A binder for this site on the bacterial transcriptional regulator MraZ faced a mixed surface, where exposed leucine, phenylalanine and proline side chains lay among acidic and basic ones. Covering nonpolar groups is generally favorable, but stripping water from the charges beside them carries a cost. All structures and outcomes reported here were computed rather than measured, and real binding may differ.

Target sequence: MHAFVSTIEMKTDAKGRVSIPKPFRDVLKADGFEGLYCIPSPDGQSVDAGGKRLFSMFEAKLAALDPTSFDYDLLATAFFGESEILSLDKEGRIALPPRLKALVGIDGQVVFVGKGHKFQIWSPERYQAYRDQAVSAARRVLWGDQATTSAAPVGSAS

Starting design, a helical minibinder of 93 residues: SEREREQRRLLRRALRLIRRFDRYYRRGDEEALARLKDEMRLAAREIADFLRKYPDDLSPQTQKLKRYFLFFVFYVVLGPEPAIRGMRRAARE

Predicted structure:
Amino acid sequence: MHAFVSTIEMKTDAKGRVSIPKPFRDVLKADGFEGLYCIPSPDGQSVDAGGKRLFSMFEAKLAALDPTSFDYDLLATAFFGESEILSLDKEGRIALPPRLKALVGIDGQVVFVGKGHKFQIWSPERYQAYRDQAVSAARRVLWGDQATTSAAPVGSAS
Amino acid sequence: SEREREQRRLLRRALRLIRRFDRYYRRGDEEALARLKDEMRLAAREIADFLRKYPDDLSPQTQKLKRYFLFFVFYVVLGPEPAIRGMRRAARE
């Protein structure tokens, strides 16, 4: 079982293409999907990307809803209307569609972030802001506990 | 233009809903959050209609509308997730 791991920066070319890192291409191939399924993240700040595992998760969420319901229509619009299946060229590159780049603010460079069964595609600027917020929150919980209760047991680091 | 007027109207409506969501969510006011979901459903449909009407509009304002649409749909249908907190902070800035 392969997982998308690590954070890797890549540069887009003038046409908006970018190489998928080889470790991510290997995981994608093992996932058994031809191409790359891309969908905007729920907050629209990044792109979720992956293969069969990611696509199947969204299908399962829709299958849990009544297909005639208003909520099914909204979710299907978000899942299928706002997503793309991108082809990898012989060099392992994808062409990021202009509407995805505009949505997530990608221009010039991208950050690939492994998330286990999927990865995310970020602009460096938005990823740094996200990363700073996440690190600050985690540091407050862990560091604040240690600073205020140096004699007290430290919680599990998991 | 008609597009710009419609865009501004939808942005204002979406922003008001986000601000109300943030208040009710902080208070843990589950009843108010439940009522807000119906308004979010309607706003999401109106935004989806706008996006279908102007499919080639890549303007920053329309991209903001698309982000509101995604948030409303995912929150209304799937419920709150850690990413929702990040969206609220971004909207305040």
């Amino acid at each position: 079982m392969h997982a998308f791991v690590s954070t890797i920066e890549m540069k887009t070319d003038a046409k908006g293409r970018v190489s998928i890192p080889k470790p991510f291409r290997d995981v994608l191939k093992a996932d058994g999907f031809e191409g790359l399924y891309c969908i905007p993240s729920p907050d629209g700040q990044s792109v979720d990307a992956g293969g069969k595992r990611l696509f199947s998760m969204f299908e399962a969420k829709l299958a849990a809803l009544d297909p005639t319901s208003f909520d099914y229509d909204l979710l299907a619009t978000a899942f299928f209307g706002e997503s793309e299946i991108l082809s990898l060229d012989k060099e392992g590159r994808i062409a990021l569609p202009p509407r995805l780049k505009a949505l997530v603010g990608i221009d010039g460079q991208v950050v690939f972030v492994g998330k286990g069964h999927k990865f995310q595609i970020w602009s460096p600027e938005r990823y740094q802001a996200y990363r700073d917020q996440a690190v600050s929150a985690a540091r407050r919980v862990l560091w604040g506990d240690q600073a205020t209760t140096s004699a007290a047991p430290v919680g599990s680091a998991s | 233009s008609e597009r710009e007027r419609e865009q501004r109207r939808l942005l204002r409506r979406a922003l008001r809903l986000i601000r109300r969501f943030d208040r009710y969510y902080r208070r843990g006011d589950e009843e108010a959050l439940a009522r807000l979901k119906d308004e979010m459903r309607l706003a999401a449909r109106e935004i989806a209609d706008f996006l279908r009407k102007y499919p080639d509009d890549l303007s920053p304002q329309t991209q903001k509308l698309k982000r509101y649409f995604l948030f409303f749909v995912f929150y209304v249908v799937l419920g709150p997730e850690p990413a929702i907190r990040g969206m609220r902070r971004a909207a305040r800035e």

Each step introduced mutations into the best design so far, called the template, and was judged against it.

## Step 1: L58A/L78E/M87G

Binder Leu58, in a loop, rested on target Arg99 and Ala102, while Leu78 in helix 3 lay against target Lys61 and Leu75. Met87 in helix 4 had no lasting contact. With L58A/L78E/M87G, predicted binding was weaker, and the template was kept. The variant could not be placed reliably on MraZ. Losing both leucines plausibly removed useful packing, although glycine may also have destabilized helix 4.

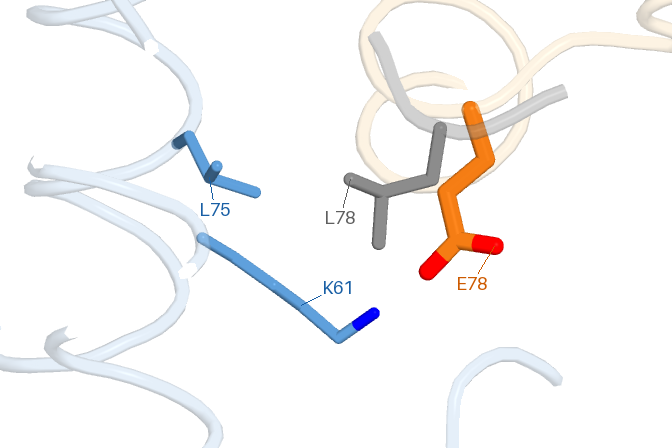
L78E is overlaid on the template's pose near target Lys61 and Leu75, with the old side chain gray, the new one orange and target residues blue. Only one of the repeated predictions is pictured each time, with dashes for its possible hydrogen bonds; the discussion ignores those that don't recur across predictions.

## Step 2: R41Y/L78R/E81L

In binder helix 2, Arg41 leaned on target Phe70 and Leu74 and formed a salt bridge with Asp71. R41Y/L78R/E81L replaced it together with Leu78, on target Lys61 and Leu75, and Glu81 of helix 4, which grazed target Pro42. Computed binding went down sharply, and the mutations were dropped. No dependable complex emerged. Likely causes included the loss of the salt bridge and a new positive charge beside target Lys61.

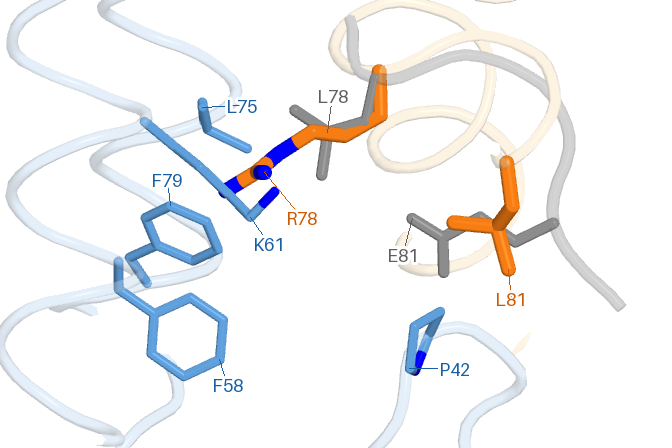
L78R and E81L are overlaid on the template's pose among target Pro42, Phe58, Lys61, Leu75 and Phe79.

## Step 3: M40Q/Q63L/E93F

Of the binder residues changed by M40Q/Q63L/E93F, Gln63 in helix 3 touched target Ala102 and Leu103, whereas Met40 in helix 2 and the terminal Glu93 had no regular partner. The variant was predicted to bind more tightly and became the template. The binder shifted on the target, Leu63 kept the same partners, and Phe93 brushed target Gln45. Leucine probably suited that nonpolar patch better than glutamine, but its contribution was not isolated.

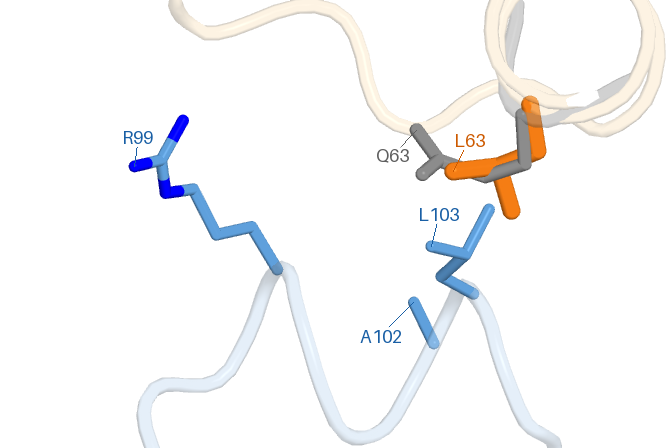
Q63L is shown with target Arg99, Ala102 and Leu103.

## Step 4: A44Y

A44Y placed an aromatic ring in binder helix 2, where Ala44 had sat against target Leu74. The mutation was predicted to impair binding and was discarded. Despite its size, Tyr44 only skimmed Leu74, and binder Arg41 lost its contact with that residue. New contacts formed elsewhere, including a hydrogen bond from binder Arg52 to target Thr77. The rearrangement suggested too little room for a bulky side chain.

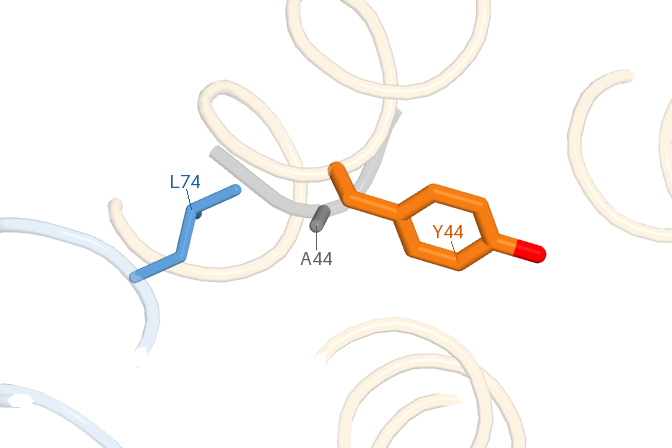
A44Y is shown beside target Leu74.

## Step 5: V73M

Binder Val73, in helix 3, nestled against target Leu74 and Leu75. After V73M, predicted binding was much weaker, so valine stayed. The variant had no well-defined position on the target. A compact, branched side chain apparently fitted against these leucines in a way that the longer methionine could not, although both are hydrophobic.

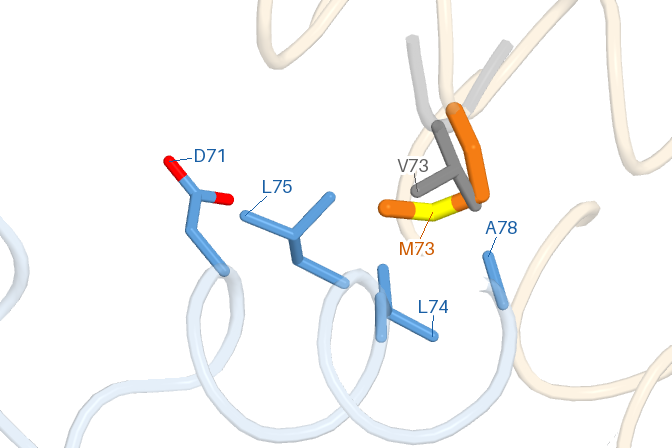
V73M is shown with target Asp71, Leu74, Leu75 and Ala78.

## Step 6: A44K/L58V

A44K/L58V lengthened binder Ala44, which touched target Leu74, and shortened Leu58, which touched target Arg99. Computed binding fell steeply, leaving the template in place. No trustworthy arrangement of the two proteins was found. A long, charged lysine probably fitted poorly against the target leucine, though reduced packing from the binder's loop could have contributed.

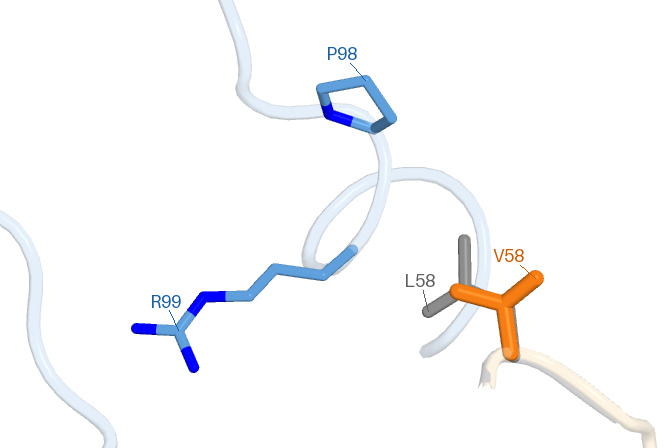
L58V is overlaid on the template's pose near target Pro98 and Arg99.

## Step 7: R67Y/L78Y

Binder Arg67, in helix 3, hydrogen-bonded to the backbone of target Gly44 and Leu103, despite the nearby positive charge of target Arg126. R67Y/L78Y put tyrosine there and in place of Leu78, on target Lys61 and Leu75. This variant was predicted to bind far more weakly and was set aside. Its placement was uncertain. Tyrosine presumably could not reproduce arginine's hydrogen bonds, and a ring may have been awkward at position 78.

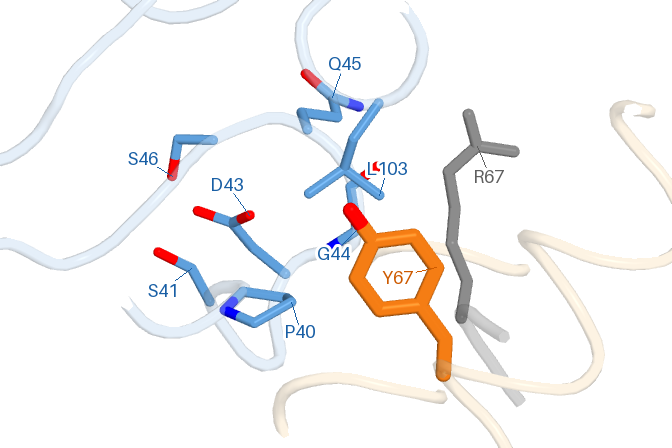
R67Y is shown with target residues including Asp43, Gly44, Gln45 and Leu103.

## Step 8: R26S/L42E

R26S/L42E altered binder Arg26 in helix 1, which lay on Pro153 near the target's C-terminus, and Leu42 in helix 2, which just reached target Phe70. Predicted binding was weaker, and neither mutation was retained. Ser26 made no persistent contact, while Glu42 still grazed Phe70. Either the lost packing or a carboxylate beside an aromatic ring could have been responsible.

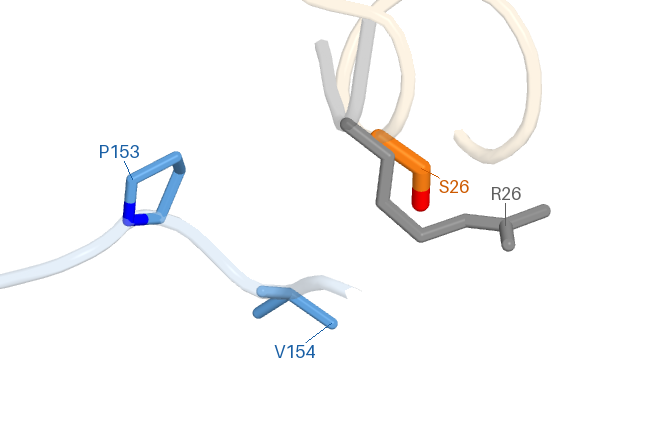
R26S is shown with target Pro153 and Val154.

## Step 9: Q61E/V77A

Within binder helix 3, Gln61 had no stable partner, whereas Val77 pressed against target Asp71 and Leu75. Q61E/V77A was predicted to impair binding, and the template stood. The binder moved, and Ala77 retained only the contact with Leu75. The smaller side chain probably left this spot underfilled, although an effect of Glu61 could not be excluded.

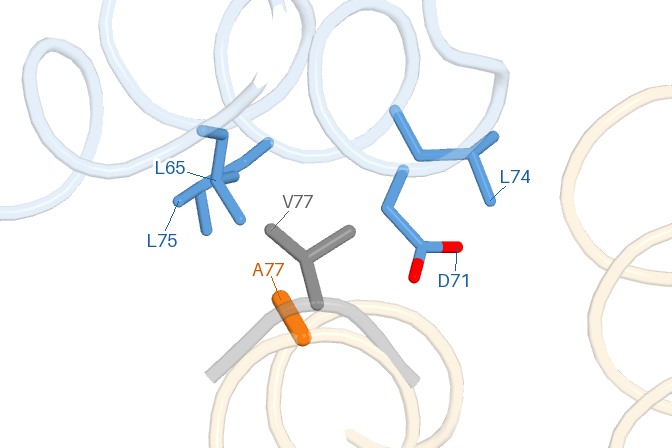
V77A is shown with target Leu65, Asp71, Leu74 and Leu75.

## Step 10: F74L/V76M/R88K

From binder helix 3, Phe74 contacted target Pro42 and Phe58, and Val76 lightly touched target Asp71. Arg88 in helix 4 met target Pro153. With F74L/V76M/R88K, computed binding went down greatly, and the set was rejected. No reliable complex was available to explain this. Removing the aromatic ring was a plausible cause, inseparable here from the other mutations.

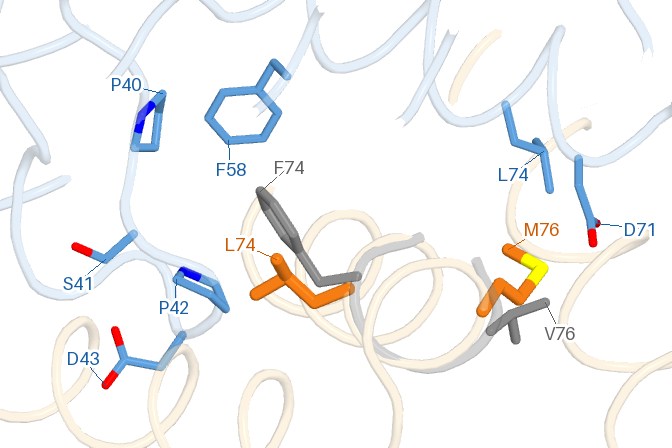
F74L and V76M are overlaid on the template's pose near target residues including Pro42, Phe58, Asp71 and Leu74.

## Step 11: I84N

I84N introduced a polar side chain into binder helix 4, where Ile84 had no consistent contact with MraZ. Predicted binding was essentially unchanged, and the template kept isoleucine. Asn84 likewise found no partner, which probably explained the tolerance. A backbone hydrogen bond between binder Phe71 and target Pro42 disappeared without evident cost.

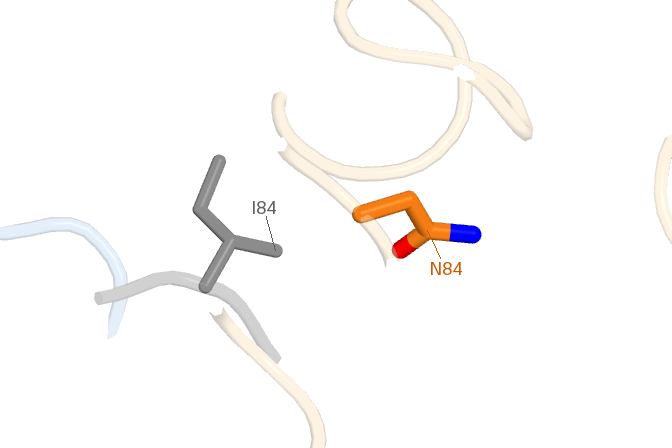
I84N is shown with the template overlaid on the new pose and no target residue near enough to draw.

## Step 12: R52E/K66R

R52E/K66R reversed the charge of binder Arg52, a helix 2 residue without a steady partner, and replaced Lys66 in helix 3. That lysine formed a salt bridge with target Glu82, touched Leu103 and lay near Arg99. Computed binding went up, making this the new template. Glu52 remained unengaged, while Arg66 kept the salt bridge and now lay against target Arg99 instead of Leu103. Arginines can stack despite their like charges, which may have helped, but so might the altered overall charge.

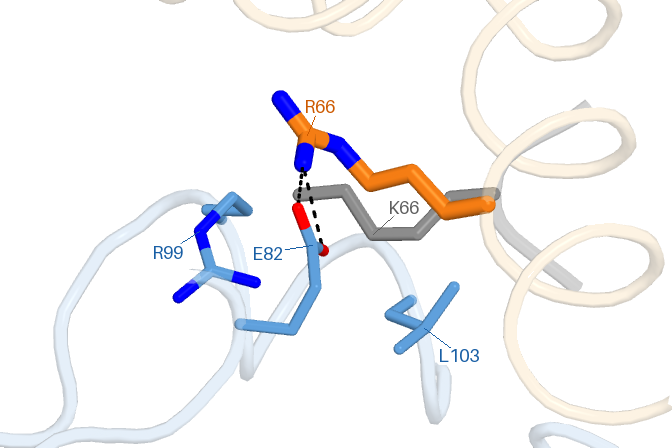
K66R is shown with target Glu82, Arg99 and Leu103.

## Step 13: R41Y/F71V/V76I

Binder Arg41 still paired with target Asp71 and covered Phe70 and Leu74. In helix 3, Phe71 and Val76 made glancing contacts with target Pro42 and Asp71, respectively. R41Y/F71V/V76I was predicted to impair binding severely and was not carried forward. Tyr41 preserved the packing but not the salt bridge, Val71 still grazed Pro42, and Ile76 had no lasting contact. Binder Arg45 also left target Phe70, while binder Phe74 gained target Phe58. The missing ion pair was a likely, though unisolated, cause.

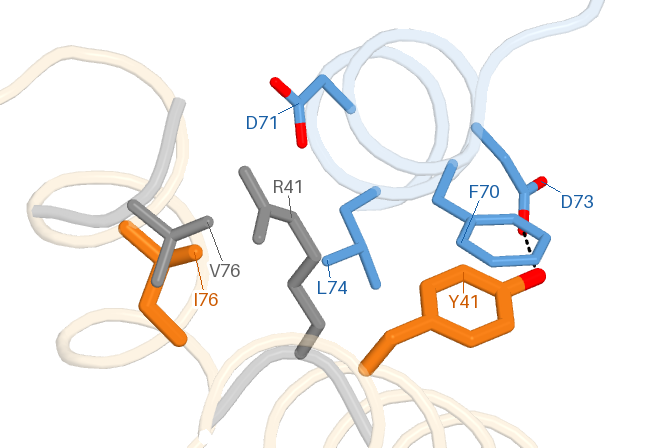
R41Y and V76I are shown with target Phe70, Asp71, Asp73 and Leu74.

## Step 14: P80D

P80D changed the loop between binder helices 3 and 4, where Pro80 had no regular contact with the target. Predicted binding was much stronger, and the variant became the template. Asp80 settled against target Pro42, binder Phe71 gained packing with target Pro42 and Asp43, and binder Leu70 reached target Ala78. Binder Arg67 lost its packing with target Gly44, and binder Arg89 its salt bridge with Asp43. Removing proline's backbone constraint may have let neighboring residues seat more closely.

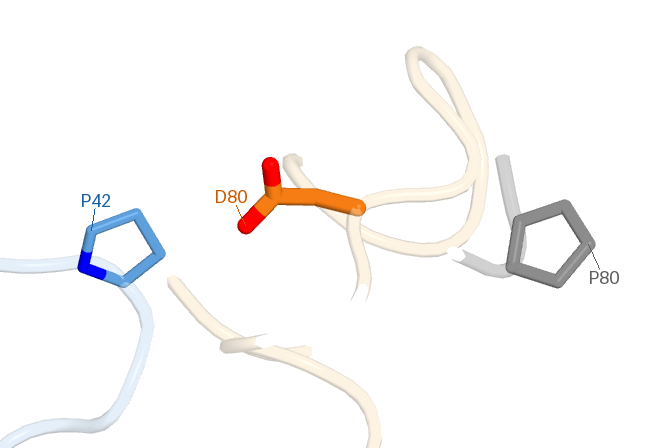
P80D is shown beside target Pro42, with the previous binder overlaid on the new pose.

## Step 15: A44S

A44S added a hydroxyl group to binder Ala44, which faced target Leu74. Computed binding stayed about level, and alanine was retained. Ser44 maintained the same contact. Together with the tyrosine and lysine variants, this suggested that small size mattered more here than strict hydrophobicity.

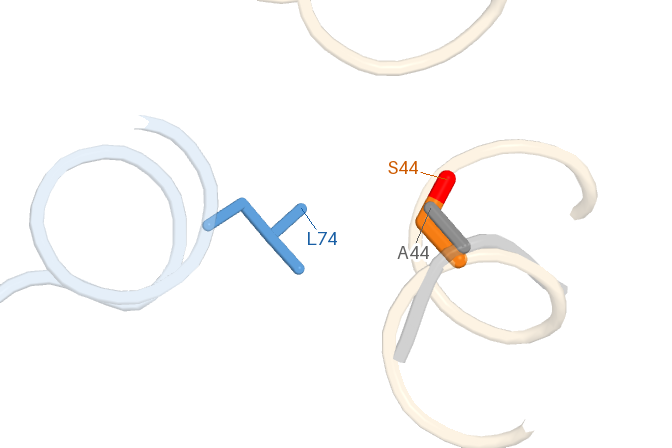
A44S is shown beside target Leu74.

## The final design and what the predictions favored

The best design came from step 14, carried M40Q/R52E/Q63L/K66R/P80D/E93F, and was predicted to bind far more tightly than the start, with a confidently modelled interface.

Final sequence: SEREREQRRLLRRALRLIRRFDRYYRRGDEEALARLKDEQRLAAREIADFLEKYPDDLSPQTLKLRRYFLFFVFYVVLGDEPAIRGMRRAARF

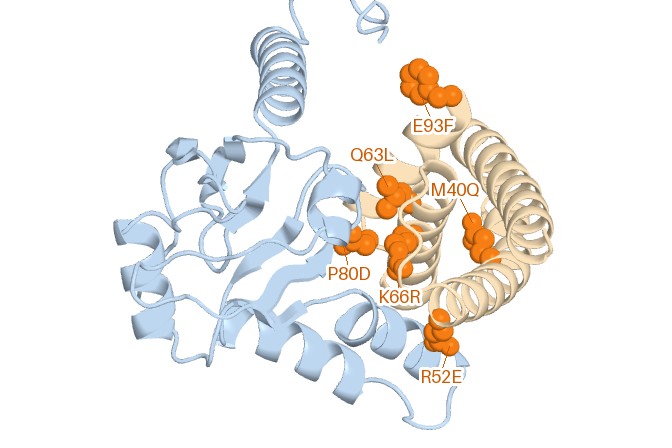
The final complex is shown with the target pale blue, the binder pale orange and side chains that differ from the start as orange spheres.

The predictions favored a closely fitted hydrophobic face on binder helix 3. Val73, Val77 and Leu78 gathered around target Leu75, Phe71 and Phe74 met target Pro42, Phe69 and Leu70 covered target Ala78, and Leu63 lay on target Ala102 and Leu103. Binder arginines supplied polar contacts: Arg41, Arg45 and Arg66 paired with target Asp71, Asp73 and Glu82, respectively, while Arg67 and Arg89 hydrogen-bonded to the target backbone.

Single mutations gave the clearest preferences in the binder: alanine or serine over tyrosine at 44, valine over methionine at 73, and aspartate over proline at 80. Combined mutations argued, less directly, against tyrosine in place of Arg41 or Arg67, against shrinking Leu58, Phe71, Phe74 or Val77, and against charged or aromatic replacements for Leu78.